A nanobody against a 2Fe-2S ferredoxin-type domain protein from Acidobacteriota

The target is a 2Fe-2S ferredoxin-type domain-containing protein from Acidobacteriota, possibly one domain of a longer chain.

Target sequence: MAAPTTLFRPFTRLVKITILGKEFEVPENNPLLRCFQYLAPEAISYGRFCWNGECQSCRISFDLGDESASRAAISCKLMVQDGMRINGLTSEIRYGLRTLDLPKADE

Starting nanobody, with residues numbered sequentially along the chain: QVQLVESGGGLVRTGGSLRLSCAASGSSVIIILTKWYRQAPGLQREWIATISYDGRTSYASSVEGRFTGSRENEETVYLYLNNLEPEDTAVYYCEVNLVGYFRPYWGQGTQVTVSS

Computed backbone of the complex, before any changes:
Amino acid sequence: MAAPTTLFRPFTRLVKITILGKEFEVPENNPLLRCFQYLAPEAISYGRFCWNGECQSCRISFDLGDESASRAAISCKLMVQDGMRINGLTSEIRYGLRTLDLPKADE
Amino acid sequence: QVQLVESGGGLVRTGGSLRLSCAASGSSVIIILTKWYRQAPGLQREWIATISYDGRTSYASSVEGRFTGSRENEETVYLYLNNLEPEDTAVYYCEVNLVGYFRPYWGQGTQVTVSS
């Protein structure tokens, strides 16, 4: 069921992404930062993100498979794609996703 | 500051072997994903291997069975090049993602030259 809220763009299905090797399902048709908010609503909502591309706190790098080179992007402007693999995060994003049990710097 | 250094290239005869190394230096660096590429003169850069978070590997068909990647430790990944052929002559690069960094890092490349 599509949510009518002003936060999420309409979606009818979830797509699969990975974050540092772990799989998640997130709303289609939404910017990636909004998908992080879907996964961790309180921490991402209260994070220091501008949501308009100016602050760069939401920077990530991703690829689309083993043969793809990683590309840097700002997640508040990057529309999610099925199969997206997020391999690099700013400290702001990593902290906001801390409840997802992602790999730590000194594992 | 993080630095990424490839090493281990050199001149080798056909059929020979080399071990390339991709090493990250800096305080508390941990490699979580490594991709190896090579670029011969006049050609586009070619993906050849990926070493994933858990040590799983995948290879381009042109090198599968001859090249083997492995994670040595948190800071170093190796690429073993076996049964080298003149067509393997190229500059070899690693691209890494590190825990805690948003962008990938690339080394300066290491030259591999295979003589007949």

The structures and the binding effects described here were all computed, not measured, and would need experiments to confirm them.

The first step was the mutation Pro104 to Leu, in the nanobody's third binding loop, CDR3. Seemingly this made a weaker binder, by prediction, and the starting design remained the reference. Pro104 had rested against Ser70, in a loop of the target. With leucine the model settled on no trustworthy placement, so the new contacts cannot be read. One inference is that leucine, being more flexible, could not replace the rigid proline ring.

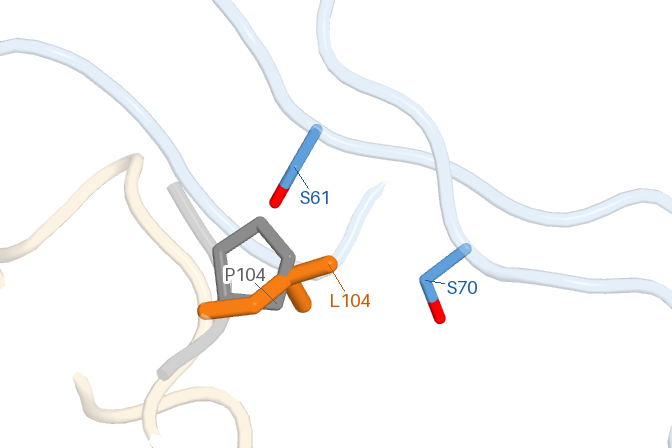
Close-up of Pro104 to Leu near target residues Ser61 and Ser70, with the old side chain in gray, the new one in orange and the target in blue. Only one of the repeated predictions is pictured each time, with dashes for its possible hydrogen bonds; only those that persist from model to model count as bonds in the text.

The second step was Phe102 to Trp, also in CDR3. Predicted affinity for the target improved, and this variant became the reference. Phe102 had packed against the target's Arg59, Leu89 and Thr90. Trp102 kept those contacts and added Ile60 and Ala72, while its backbone stayed hydrogen-bonded to Ser61. Backbone pairing with Leu89, by residue 102 and by neighboring Tyr101, was lost, and the binder's Ser28 gained a hydrogen bond to the backbone of Asp106. The larger aromatic surface probably outweighed the lost pairing.

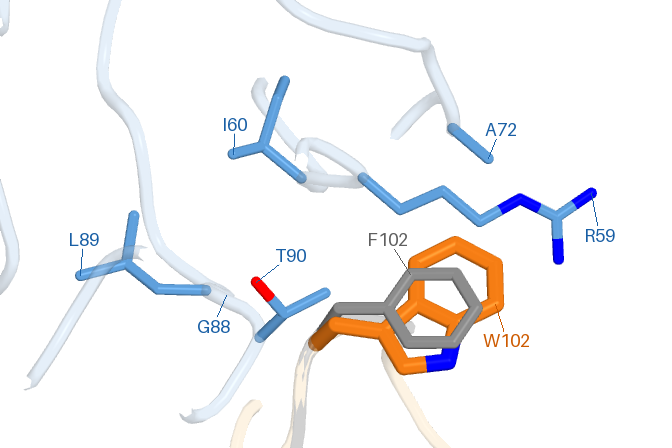
Close-up of Phe102 to Trp, with target residues Arg59, Ile60, Ala72, Gly88, Leu89 and Thr90.

The third step was Glu95 to Trp, at the start of CDR3. The mutation is worth a look because it was predicted to impair binding severely; the reference stayed as it was. Glu95 had only brushed against the target's Ser70 in the reference, although in the starting design its side chain had hydrogen-bonded to that residue's backbone. The tryptophan variant gave no dependable pose, so the contacts cannot explain the size of the loss. A bulky, uncharged ring may simply fit poorly where a smaller acidic side chain had been.

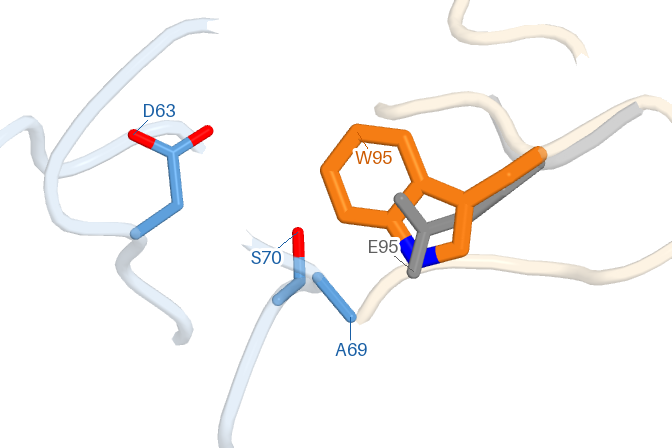
Close-up of Glu95 to Trp, with the variant laid onto the earlier design's pose beside target residues Asp63, Ala69 and Ser70.

The fourth step was Lys35 to Gln, in CDR1. The model ranked it far below the reference, which was kept. Lys35 had formed a salt bridge with the target's Asp63, and its side chain had hydrogen-bonded to the backbones of Gly65 and Ser68. It also lay near Arg85, a like charge that should count against it. Glutamine is polar but neutral, so it cannot form the salt bridge. That is the likeliest reason for the loss, though no reliable pose emerged to show what replaced it.

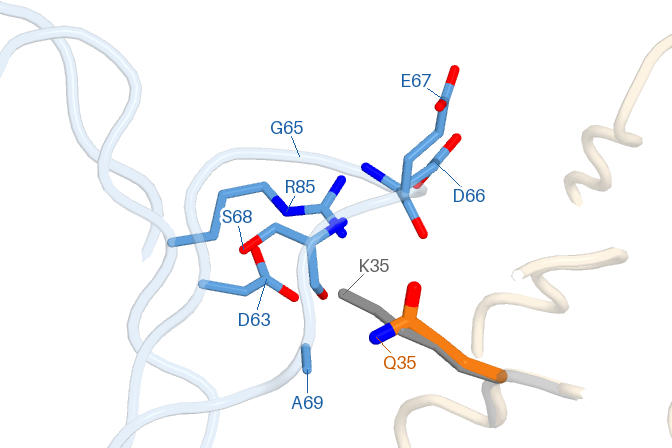
Close-up of Lys35 to Gln, with the variant laid onto the earlier design's pose among target residues Asp63, Gly65, Asp66, Glu67, Ser68, Ala69 and Arg85.

The fifth step was Lys35 to Ser, at the same position. With it applied, binding was presumably much reduced, and the reference again stood. The contacts at stake were the same: the salt bridge to Asp63 and the hydrogen bonds to the backbones of Gly65 and Ser68. Serine is both neutral and much shorter than lysine, so it probably could not replace them. Here too the predicted pose was too uncertain to read.

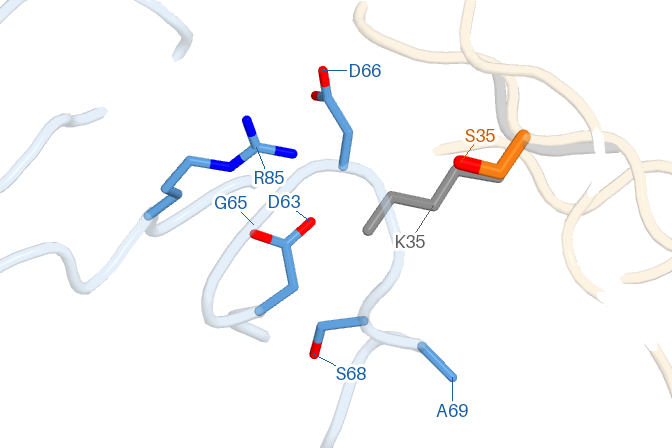
Close-up of Lys35 to Ser, with the variant laid onto the earlier design's pose among target residues Asp63, Gly65, Asp66, Ser68, Ala69 and Arg85.

The sixth step was Tyr53 to Ile, in CDR2. It seems, on the model's evidence, that this was favorable to binding, and the variant became the reference. Tyr53 had packed against the target's Gly21; Ile53 packed instead against Pro103, in the loop near the end of the target chain. The hydrogen bond from the binder's Ser28 to the backbone of Asp106 disappeared. A compact, greasy side chain probably suits the nonpolar surface of a proline.

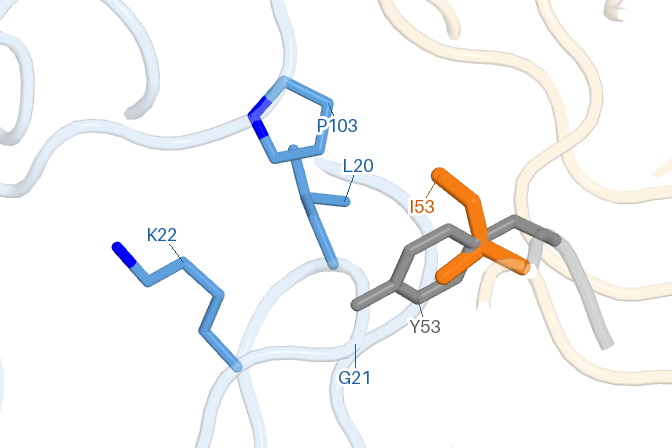
Close-up of Tyr53 to Ile, with target residues Leu20, Gly21, Lys22 and Pro103.

The seventh step was Trp102 to Val, returning to the CDR3 position changed earlier. The valine variant was seemingly a much weaker binder, by prediction, and was not carried forward. Val102 still touched Ile60, Leu89 and Thr90 but lost Arg59 and Ala72, and kept only part of the backbone bonding to Ser61. Elsewhere, the binder's Ile32 lost Pro103, Thr50 lost its hydrogen bond to the backbone of Asp66, and Ser58 no longer packed on Asp66. Valine is probably too small to fill the space a tryptophan had covered.

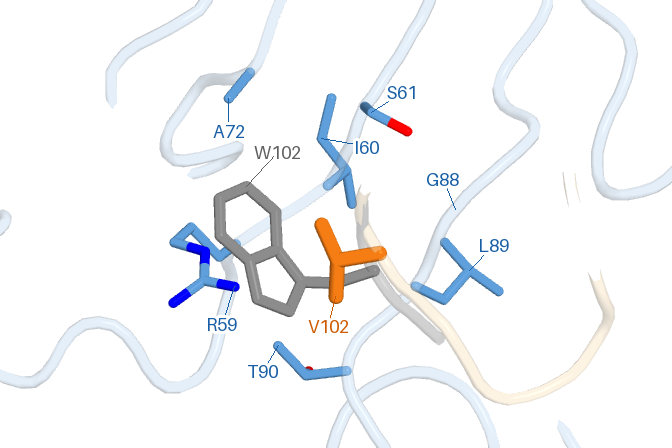
Close-up of Trp102 to Val, with target residues Arg59, Ile60, Ser61, Ala72, Gly88, Leu89 and Thr90.

The eighth step was Ile32 to Asn, in CDR1. Predicted affinity was about unchanged, and the reference was kept. Ile32 had packed against Leu20 and Pro103 of the target. Asn32 gave up both and hydrogen-bonded to the backbone of Asn87 instead. In CDR3, the side chains of Glu95 and Asn97 gained hydrogen bonds to Ser70, and Pro104 packed on that same residue. A plausible reading is that the new polar contacts roughly repaid the lost greasy ones.

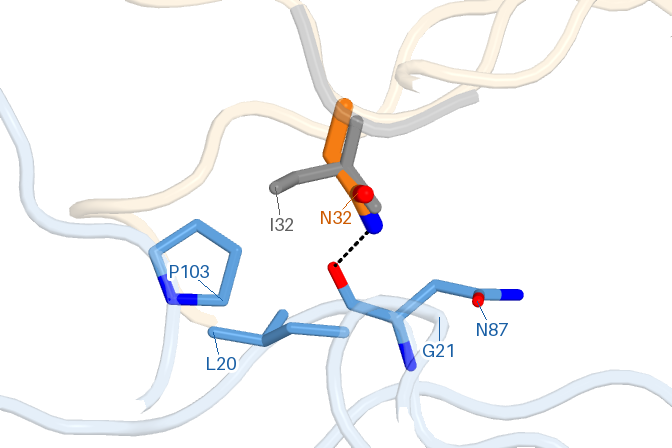
Close-up of Ile32 to Asn, with target residues Leu20, Gly21, Asn87 and Pro103.

The ninth step was Asn97 to Leu, in CDR3. This mutation merits attention because it was predicted to impair binding, and the reference did not change. Asn97 had hydrogen-bonded to the target's Ser61 and to the backbone of Asn87, while also packing on Asn87. Leu97 kept only the packing. The binder's Tyr37 gained contacts with Ala69, and Glu95 a hydrogen bond to the backbone of Ser70, but Ile32 lost Leu20 and Pro103, and Ile53 lost Pro103. Leucine's wholly nonpolar side chain is probably a poor match for these polar surroundings.

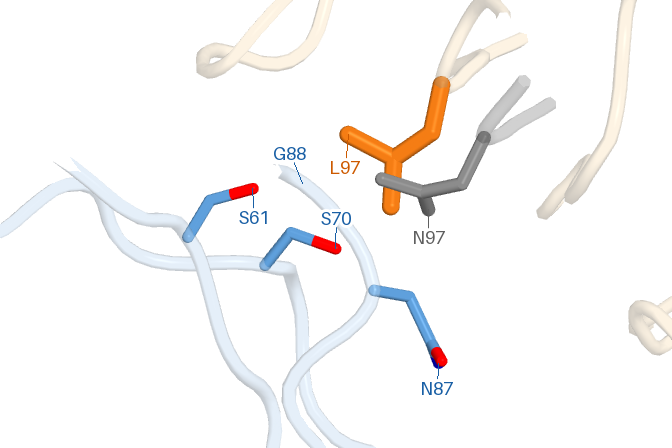
Close-up of Asn97 to Leu, with target residues Ser61, Ser70, Asn87 and Gly88.

The tenth step was Leu33 to Tyr, in CDR1. The model placed it below the reference, which was retained. Leu33 had made only light contact with Asp63, Arg85 and Asn87 of the target, whereas Tyr33 packed firmly on Arg85 and Asn87. Yet Lys35 lost its hydrogen bond to the backbone of Gly65, Ile32 lost Pro103, and Asn97 exchanged its bond to Ser61 for one to Ser70. Tyr37 and Glu95 also gained hydrogen bonds to the target's backbone. The larger ring perhaps disturbed neighbors that mattered more than its own new contacts.

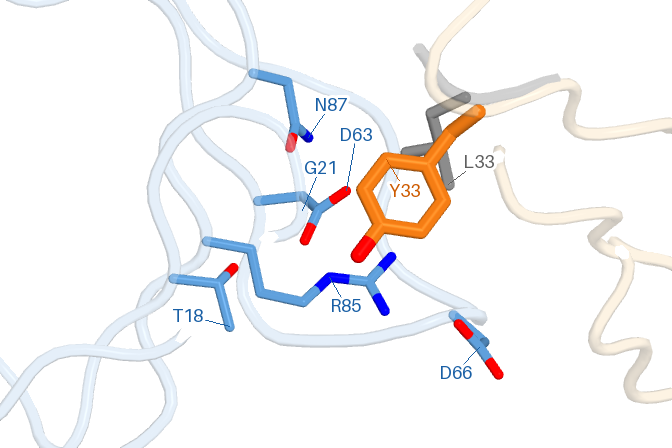
Close-up of Leu33 to Tyr, with target residues Thr18, Gly21, Asp63, Asp66, Arg85 and Asn87.

The eleventh step was Tyr101 to Ser, in CDR3. With it applied, binding was presumably reduced, and the reference stood. Tyr101 had touched the target's Gly88 and Leu89 only lightly. Ser101 regained a backbone-to-backbone hydrogen bond with Leu89, which by itself should help, so the contacts do not explain the result. Losing the large aromatic side chain may have had a cost that they do not show.

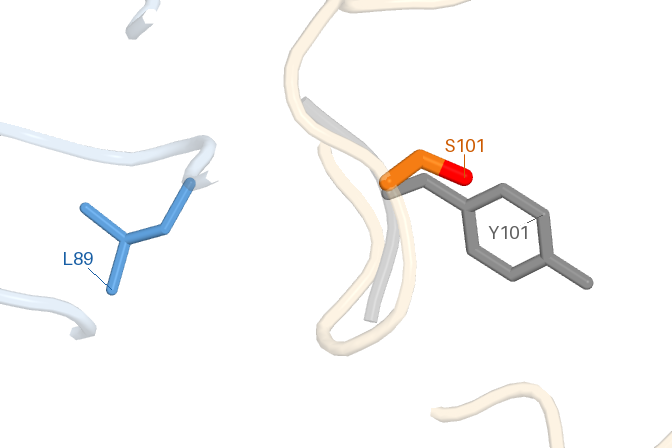
Close-up of Tyr101 to Ser, with target residue Leu89.

The twelfth step was Asn97 to Thr, a second change at that position. It seems, by prediction, to have been inconsequential for binding, and the reference was kept. Like leucine, Thr97 lost the hydrogen bonds to Ser61 and the backbone of Asn87 but still packed on Asn87. Ile32 again lost Leu20 and Pro103, and Ile53 moved from Pro103 to Leu20. Since those hydrogen bonds vanished in both variants, their loss alone cannot account for leucine's poorer result. Threonine's smaller, partly polar side chain may be easier to accommodate.

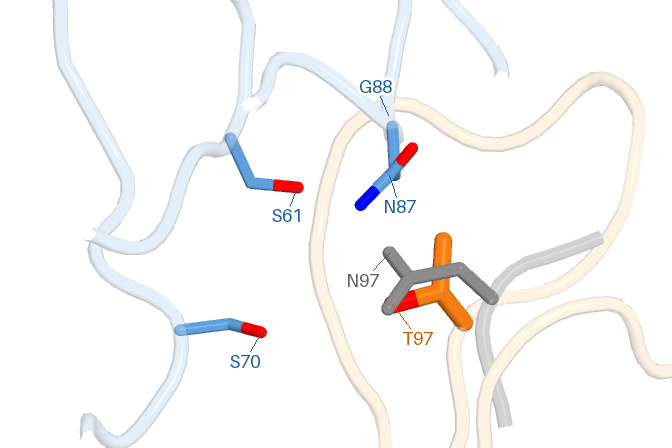
Close-up of Asn97 to Thr, with target residues Ser61, Ser70, Asn87 and Gly88.

The thirteenth step was Ile30 to Leu, in CDR1. The leucine variant was seemingly a stronger binder, by prediction, and it became the reference. Ile30 had only grazed the target's Lys104 and Ala105; Leu30 packed on both and on Pro103. In exchange, the binder's Val99 lost Ala105, and Glu74 came near the like-charged Asp106. The two side chains are equally greasy and similar in size, so leucine's different shape probably let it lie better against this loop.

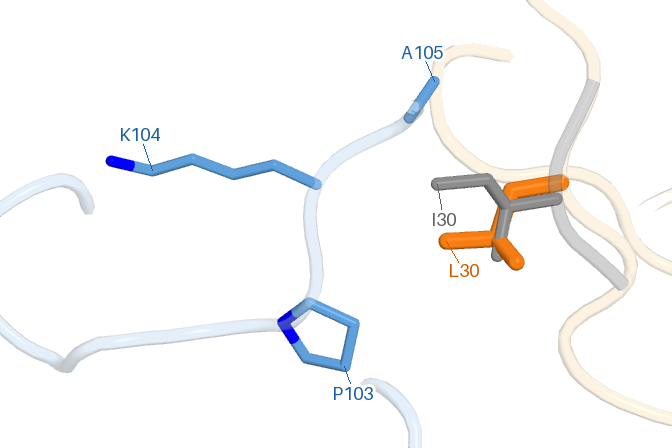
Close-up of Ile30 to Leu, with target residues Pro103, Lys104 and Ala105.

The fourteenth step was Trp102 to Tyr. Predicted affinity was reduced, and the reference remained. Tyr102 kept the backbone bonds to Ser61 and the packing on Arg59, Ile60, Leu89 and Thr90, and it added a hydrogen bond to Arg59. It lost Ala72. Lys35 also gained a hydrogen bond to the backbone of Asp66. Those polar gains apparently did not make up for tryptophan's larger aromatic surface.

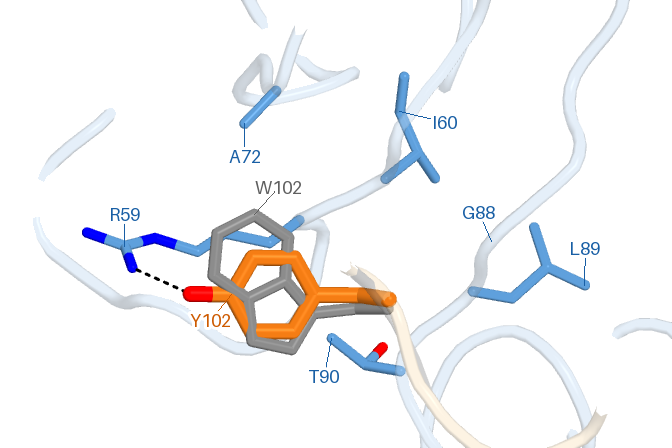
Close-up of Trp102 to Tyr, with target residues Arg59, Ile60, Ala72, Gly88, Leu89 and Thr90.

The fifteenth step was Ser28 to Trp, at the edge of CDR1. It deserves a look because it was predicted to impair binding severely, and the reference was unchanged. Ser28 had barely met the target's Ala105 and Asp106. Trp28 packed on Asp106 and Glu107, so more contact came with a worse result. A large, mostly nonpolar ring is probably a poor partner for two acidic side chains.

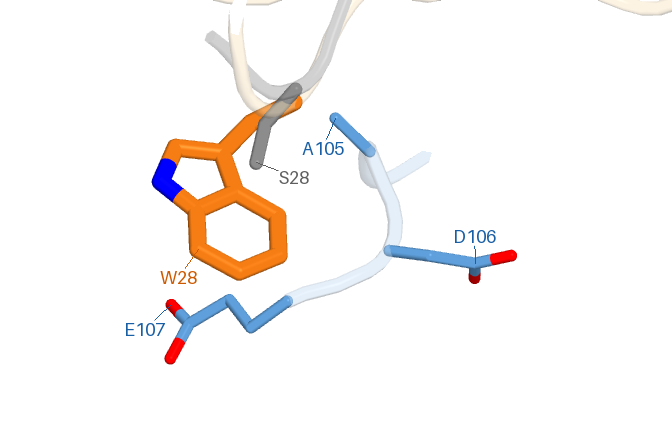
Close-up of Ser28 to Trp, with target residues Ala105, Asp106 and Glu107.

The sixteenth step was Pro104 to His. The model put it far below the reference, which was kept. Pro104 had lain lightly against Ser61 and Ser70; His104 packed on Ser70, Arg71 and Ala72, and Glu95 gained hydrogen bonds to Ser70. Against that, Ile32 and Ile53 both lost Pro103, and Asn97 lost its bond to the backbone of Asn87. As with leucine, the loss of proline's rigidity may be to blame.

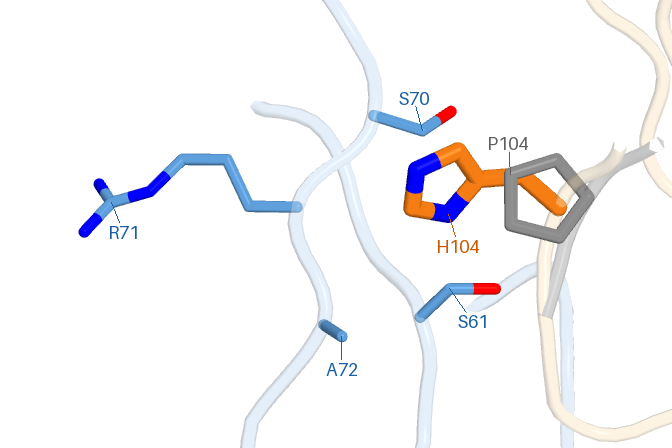
Close-up of Pro104 to His, with target residues Ser61, Ser70, Arg71 and Ala72.

The best design overall was therefore the one reached at the thirteenth step, carrying Phe102 to Trp, Tyr53 to Ile and Ile30 to Leu. It was predicted to bind far better than the starting nanobody.

Best design: QVQLVESGGGLVRTGGSLRLSCAASGSSVLIILTKWYRQAPGLQREWIATISIDGRTSYASSVEGRFTGSRENEETVYLYLNNLEPEDTAVYYCEVNLVGYWRPYWGQGTQVTVSS

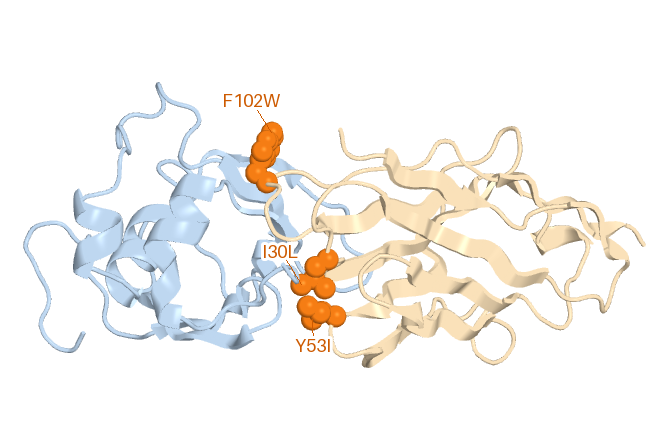
The whole complex, with the target in pale blue, the nanobody in pale orange, and the side chains that differ from the start, Leu30, Ile53 and Trp102, as orange spheres.

What this target wants from a binder, as far as the predictions go, is a broad aromatic side chain at position 102, set against Arg59, Ile60, Ala72, Leu89 and Thr90. Tryptophan was favored there over phenylalanine, tyrosine and valine. At position 35 the predictions favor a long, positively charged side chain to pair with Asp63; neither neutral replacement served. Around Pro103 to Ala105, they favor compact greasy side chains, leucine at 30 and isoleucine at 53. Position 32 was more forgiving, accepting isoleucine or asparagine about equally.

Position 97 seems to prefer a polar residue, with asparagine and threonine level and leucine worse. Proline is best kept at 104, and leucine at 33 was favored over tyrosine. Tyrosine at 101 was favored over serine, for reasons the contacts leave unclear. The predictions also advise against tryptophan at 95, and against tryptophan at 28, beside the acidic Asp106 and Glu107. The wider lesson is that added contact is not enough: several variants touched more of the target at the mutated position and were still predicted to bind less well.